# Substitutions in a minibinder against an archaeal histone

The target is a histone from Archaea, possibly a single domain of the full protein.

Target sequence: MAIKKLKKETVQTEKKQTTPKKERKNLIIPESVAIRLFKVAGAPRVSKEARDALLNLIAKYGRDVAERAVKFSKHAKRQTITSEDIKLALE

The binder is a helical miniprotein of 86 residues.

Starting sequence: SEDEEALAELERLDEEALELVDSPMGLFAFVMASTALGELRNMMRNASPEEKKSPEYQRRLRRIKSEIKVIKEFIKEVKEKKAANQ

In silico complex, binder last:
């Protein structure tokens, strides 16, 4: 019983909205996050390419952790993710 | 106002979480706080007083306040874990 049962029922032709719409489902992590993390690690100047690479890794990691945490909350029959769910997802 | 209070809280949490990024939950708290902070600043800068009364603005503000609660929980867990491991 797959979630894929939803099949992308043809969105009506109105999906075009502008770029921000497509990305509002994704984490839009500010570039300052990467700059500040590199600064704490001892690198005060960082290329845009390196910042983007780190942000992409953080986003992928967060998504994977969040997906695992959601499974734990559903198993416990809760609708709210708790910090315990995150702890379990990180083990 | 409510949005100004949320902004001040997010600014505080953002700085606090940056000190905890050596832990995965601290890193996530920092990312969440910085992201919500940017969103809230943008909302406050671009909205007229009438738009701030709109249901959409209020829904976004409620979501941000919920995120603040989650950020606080993450920070609490990191600090409790560090205290238990000293």
């Amino acid at each position: 019983m797959a979630i894929k049962k939803l099949k992308k029922e043809t969105v009506q032709t109105e999906k075009k909205q502008t770029t921000p719409k497509k990305e509002r489902k994704n984490l839009i992590i500010p570039e300052s996050v990467a700059i500040r993390l590199f600064k704490v690690a001892g690198a005060p100047r960082v290329s845009k390419e390196a910042r983007d690479a780190l942000l992409n890794l953080i986003a992928k990691y967060g998504r994977d952790v969040a997906e695992r945490a959601v499974k734990f909350s559903k198993h416990a029959k809760r609708q709210t993710i708790t910090s315990e769910d995150i702890k379990l997802a990180l083990e | 106002s409510e949005d100004e209070e949320a902004l001040a809280e997010l600014e505080r949490l953002d700085e606090e979480a940056l000190e905890l990024v050596d832990s995965p939950m601290g890193l996530f708290a920092f990312v969440m706080a910085s992201t919500a902070l940017g969103e809230l600043r943008n909302m406050m800068r671009n909205a007229s007083p009438e738009e701030k009364k709109s249901p959409e603005y209020q829904r976004r503000l409620r979501r941000i306040k919920s995120e603040i609660k989650v950020i606080k929980e993450f920070i609490k867990e990191v600090k409790e874990k560090k205290a238990a491991n000293q």

The site on the target is mostly helical and largely nonpolar. It includes loop residue I29, a stretch bearing V33, R36, L37 and V40, a patch formed by I58, Y61, G62 and V65, and a C-terminal helix presenting S83, I86, K87 and L90.

All structures here, and all gains, losses and ties, are computed rather than measured. Each mutant is built on and compared with the working design, the best one so far.

## M25E/V70I/E77D

Binder M25, in helix 2, rests against target K87 and L90. In binder helix 4, V70 has no steady contact and E77 forms a salt bridge with target K87. The mutant scores below the starting design. D77 keeps the bridge, but E25 only grazes target L90, and I70 only brushes target S83 and I86. Lost methionine packing may contribute.

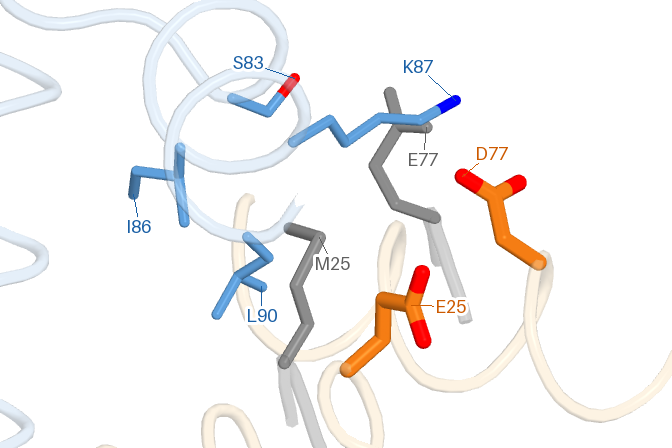
Binder M25E and E77D near target S83, I86, K87 and L90, with old side chains gray, new ones orange and target residues blue. Only one of the repeated predictions is pictured each time, with dashes for its possible hydrogen bonds; some don't hold up in repeat predictions, and the text doesn't count them.

## M25E

Here the binder methionine lying on target K87 and L90 changes alone. The result is far below the starting design, with no reliable binding pose. In this background, a charged side chain apparently cannot replace the nonpolar contact.

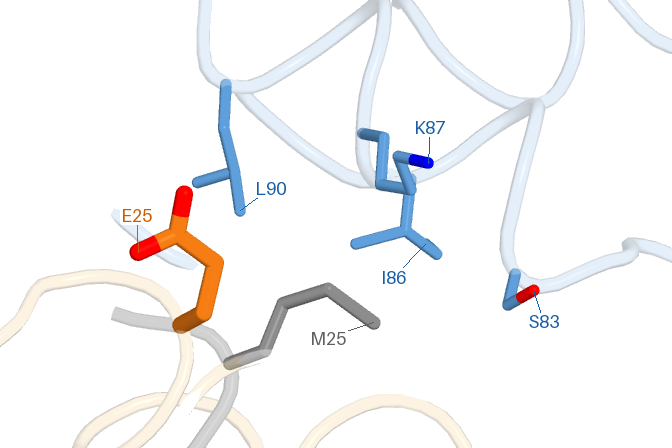
Binder M25E beside target S83, I86, K87 and L90.

## F74L

Binder F74, in helix 4, contacts target I86. Leucine scores above the starting design, and F74L is carried forward. L74 touches both target S83 and I86. Binder F28 trades target Y61 for I86, and binder V31 gains target I58. The smaller side chain may let helix 2 settle more snugly.

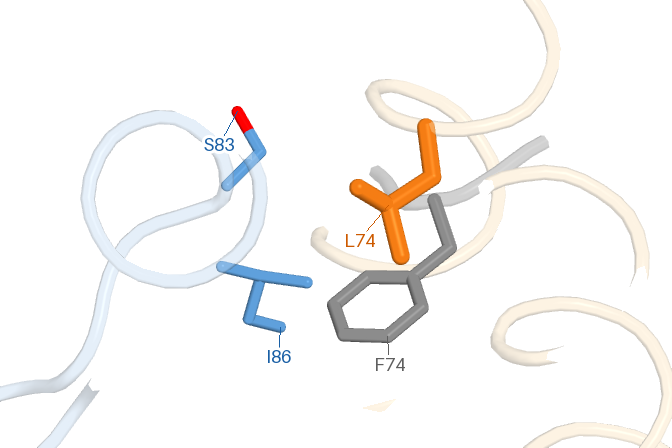
Binder F74L with target S83 and I86.

## E15L/F28D

Binder E15, in helix 1, skims target R36, while F28, in helix 2, covers target G62, V65 and I86. This pair scores far below the working design, and no dependable pose emerges. Burying a carboxylate on a nonpolar patch is the likelier cause, though neither substitution is tested alone.

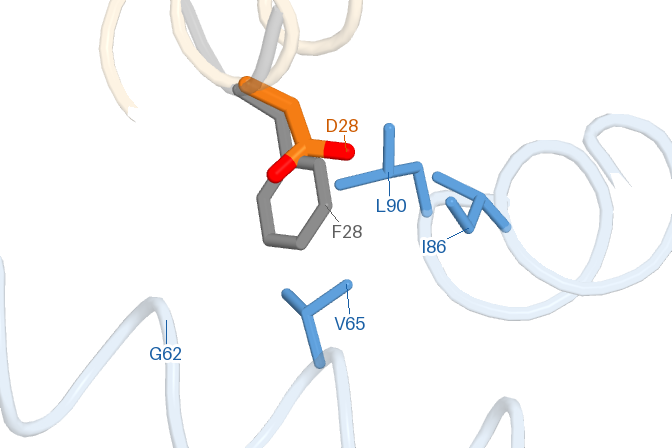
Binder F28D, overlaid on the earlier pose, with target G62, V65, I86 and L90.

## D14W/M25W/E73Y

Binder D14, in helix 1, forms a salt bridge with target R36. M25 meets target K87 and L90, and binder E73, in helix 4, hydrogen-bonds to target S83. With three aromatics, the mutant falls far below the working design. Its placement is uncertain; added bulk and the loss of the bridging charge could both matter.

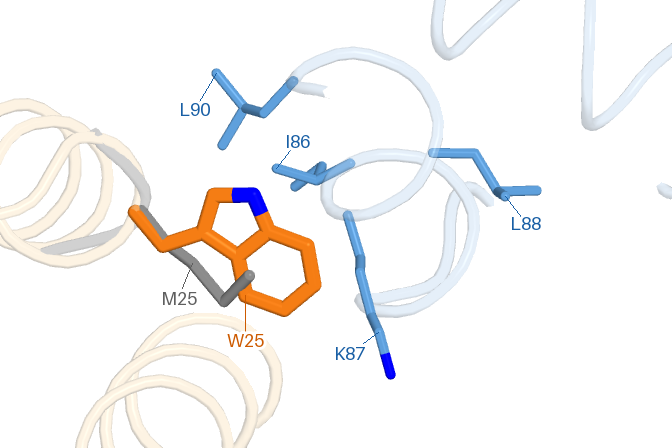
Binder M25W, overlaid on the earlier pose, with target I86, K87, L88 and L90.

## P24W/M25L

Early in binder helix 2, P24 lightly touches target Y61 and L90, and M25 lies against target K87 and L90. The mutant scores far below the working design and has no trustworthy pose. Tryptophan may crowd the interface or disturb the start of the helix, where proline often fits well.

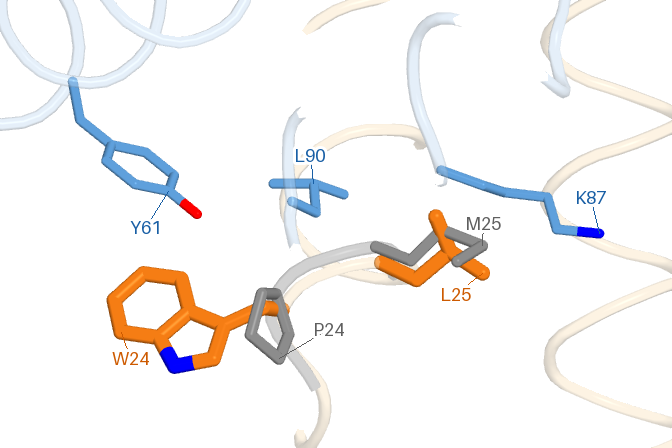
Binder P24W and M25L near target Y61, K87 and L90.

## M25F/F28M

Binder M25 contacts target K87 and L90, and binder F28 contacts target G62, V65 and I86. Swapping the two side chains puts the mutant below the working design. F25 keeps the same partners, M28 shifts to target Y61, V65 and L90, and binder L74 loses target S83. These contacts do not reveal which substitution is costly.

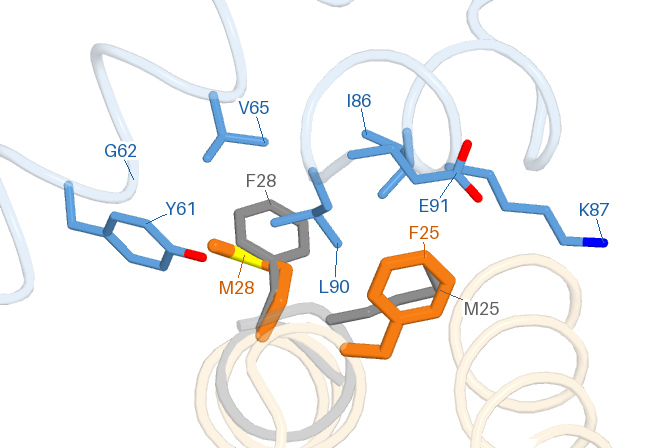
Binder M25F and F28M with target Y61, V65, I86, K87 and L90.

## M25R/E73I

This pair replaces the binder methionine on target K87 and L90 and the glutamate bonded to target S83. It scores far below the working design, without a well-defined complex. Arginine may be repelled by K87, and an isoleucine side chain cannot hydrogen-bond.

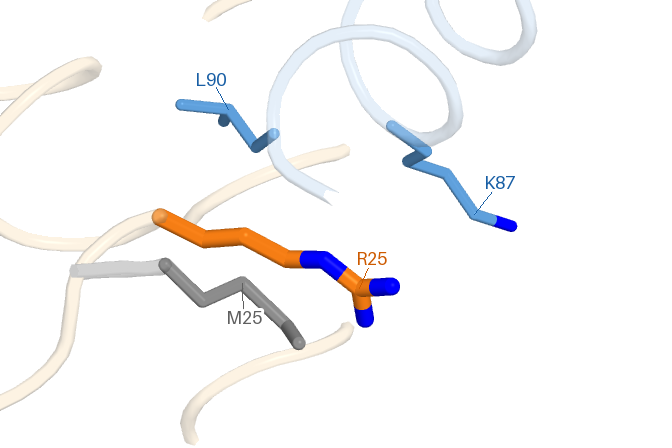
Binder M25R beside target K87 and L90.

## P24E/V31A/E73A

Binder P24 grazes target Y61 and L90, V31 in helix 2 nestles against target I29 and I58, and binder E73 bonds to target S83. The mutant lands far below the working design. No pose is reliable, but the alanines plausibly give up both nonpolar packing and a hydrogen bond.

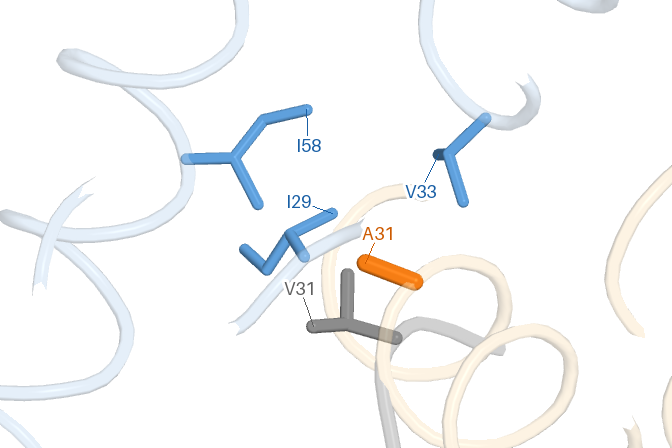
Binder V31A with target I29, V33 and I58.

## E15M/L27Q

Binder E15 makes marginal contact with target R36, and L27, in binder helix 2, leans on target L37. The score is far below that of the working design, and the binding mode is unresolved. Polar glutamine is probably a poor partner for L37, although E15M may contribute.

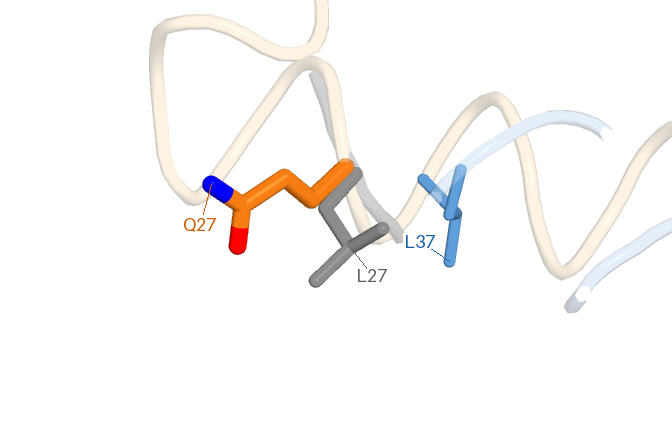
Binder L27Q next to target L37.

## V70I

Binder V70 now brushes target I81, S83 and I86. Isoleucine scores about level with the working design and is not kept. Its extra methyl group gives firmer contact with S83, but packing against a small polar residue seems to add little.

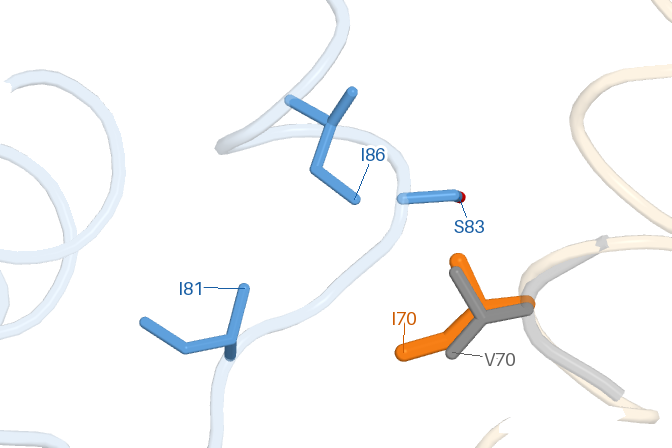
Binder V70I with target I81, S83 and I86.

## F28W/E73Q

Binder F28 sits over target G62, V65 and I86, while E73 hydrogen-bonds to target S83. The mutant comes in below the working design. W28 adds target L90 to those contacts, and Q73 touches S83 without the bond. The larger ring may fit less well, or the lost bond may outweigh its extra reach.

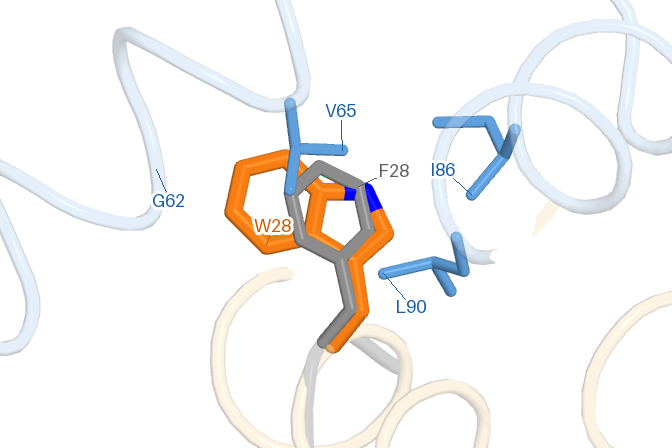
Binder F28W against target G62, V65, I86 and L90.

## F28M/E77D

Binder F28 covers target G62, V65 and I86, and binder E77 both lies against target K87 and pairs with its charge. This mutant scores above the working design, so both substitutions are carried forward. M28 contacts target Y61 and V65, D77 preserves both interactions with K87, and binder V70 gains target T82. A flexible methionine and a shorter acid may improve the fit together; each appeared earlier in a lower-scoring combination, and neither can take sole credit.

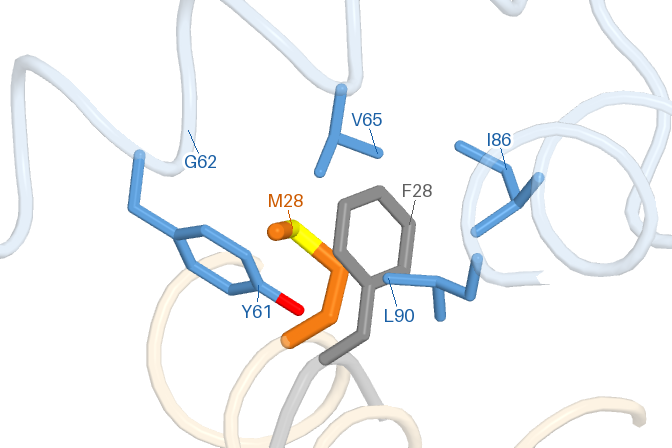
Binder F28M with target Y61, G62, V65, I86 and L90.

## M25E/V70I/E73D

Binder M25 rests on target K87 and L90, V70 meets target T82 and S83, and binder E73 touches and hydrogen-bonds to S83. The trio scores above the working design and replaces it. E25 now holds both of methionine's partners, I70 contacts S83, and D73 retains the bond. Binder M32 gains target I86, and binder L74 gains target K87.

M25E alone was very damaging in the starting design, and V70I alone was neutral. The accumulated changes may seat the binder so that glutamate's carbon chain can pack, with its charge tolerated near the lysine.

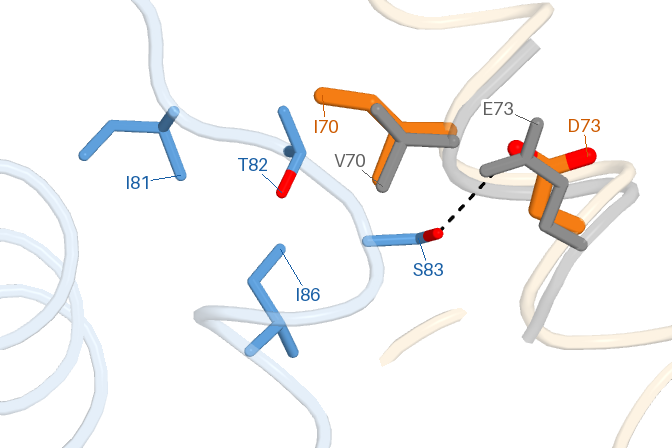
Binder V70I and E73D near target I81, T82, S83 and I86.

## M32F

Binder M32, in helix 2, lies against target I86. Phenylalanine here scores below the working design. It still reaches I86, but binder E25 loses target K87 and binder M28 loses target V65, suggesting that the rigid ring displaces its neighbors.

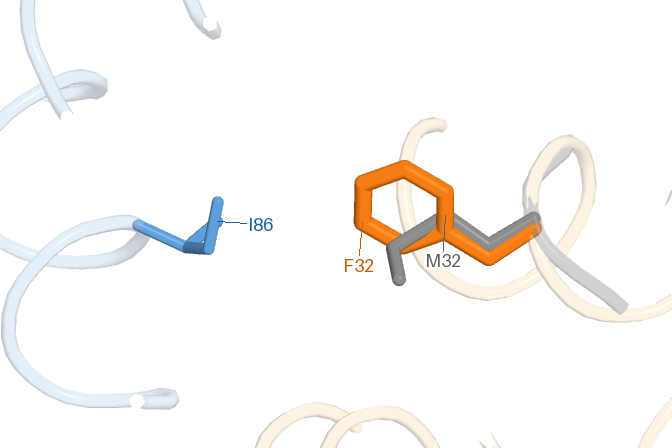
Binder M32F beside target I86.

## M28S/D73G

Binder M28 now spans target Y61, V65 and L90, and D73 bonds to target S83. Shrinking both drops the mutant far below the working design. S28 only grazes L90, G73 scarcely reaches S83, and binder E25 loses target K87. The likely cost is losing nonpolar packing and a hydrogen bond at once; glycine may also weaken helix 4.

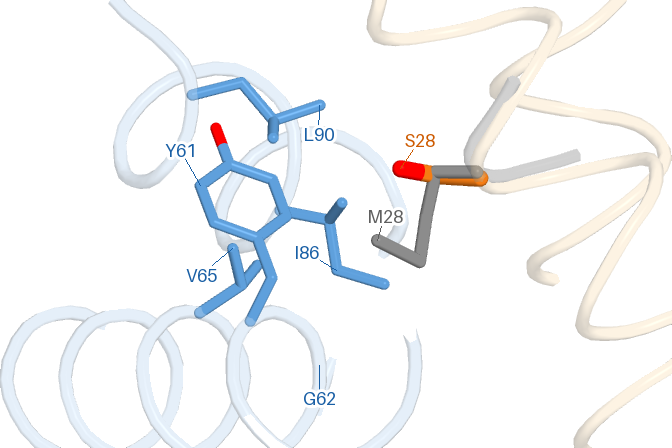
Binder M28S with target Y61, G62, V65, I86 and L90.

## V31L/S34N

In binder helix 2, V31 contacts target I29 and I58, while S34 skims target P30, V33 and R36. The pair scores far below the working design. N34 presses against P30 and V33 and hydrogen-bonds to R36, but L31 loses I29. Binder M32 and L74 also lose target I86 and K87, respectively. The larger side chains may tilt the binder, making local contacts at the expense of others.

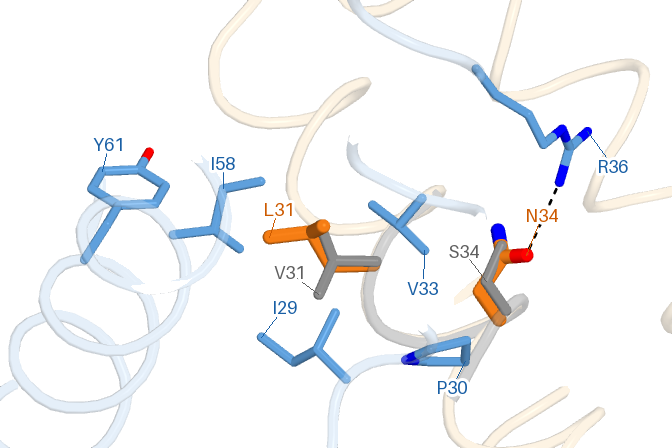
Binder V31L and S34N among target I29, P30, V33, R36 and I58.

## M28I

Binder M28 touches target Y61, V65 and L90. Isoleucine roughly ties with the working design, and methionine stays. I28 reaches the same residues, although binder E25 loses target K87 and binder M32 loses target I86. The patch seems to accept either medium-sized nonpolar side chain.

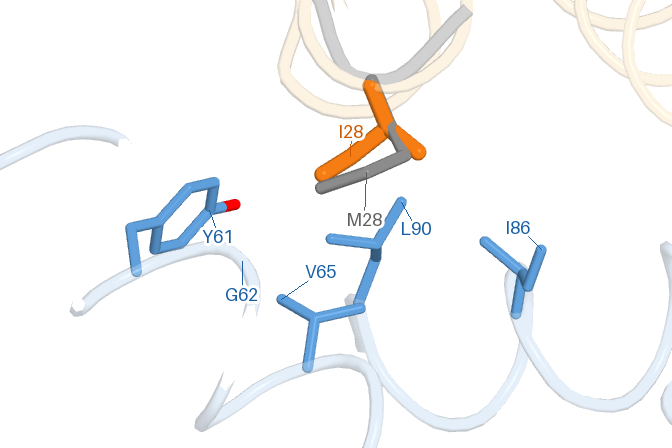
Binder M28I against target Y61, G62, V65, I86 and L90.

## The final design and what the target favors

The best design is the M25E/V70I/E73D mutant, which carries M25E/F28M/V70I/E73D/F74L/E77D relative to the start. It scores far above the starting design, and its interface is predicted with confidence.

Final sequence: SEDEEALAELERLDEEALELVDSPEGLMAFVMASTALGELRNMMRNASPEEKKSPEYQRRLRRIKSEIKIIKDLIKDVKEKKAANQ

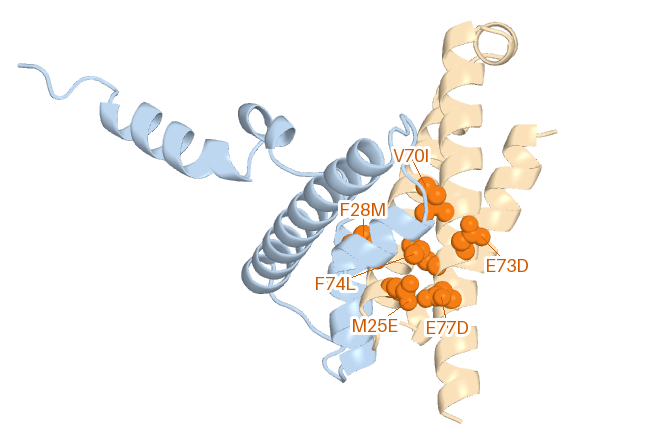
The final complex, with the target pale blue, the binder pale orange and side chains that differ from the start as orange spheres.

The predictions favor a largely nonpolar face on binder helix 2. That means L27 on target L37, V31 on target I29 and I58, methionine rather than phenylalanine at 32 on target I86, and methionine or isoleucine at 28 on target Y61, V65 and L90. Binder F30 covers target V33, R36 and L37, while binder L18 and V21 meet target V40 and L37, though none of these three is varied.

Along the target's C-terminal helix, they favor leucine over phenylalanine at binder position 74, flanked by acids: D73 hydrogen-bonds to target S83 and D77 pairs with target K87. Across the site, binder D14 pairs with target R36. Binder position 25 depends on context, with glutamate favored only alongside the other retained substitutions.

The predictions disfavor polar residues at binder positions 27 and 28, resizing V31, replacing P24 and giving up the hydrogen bond at 73, although all of this evidence comes from combined substitutions. Overall, they favor moderately sized side chains that preserve neighboring contacts over bulky ones that reach farther.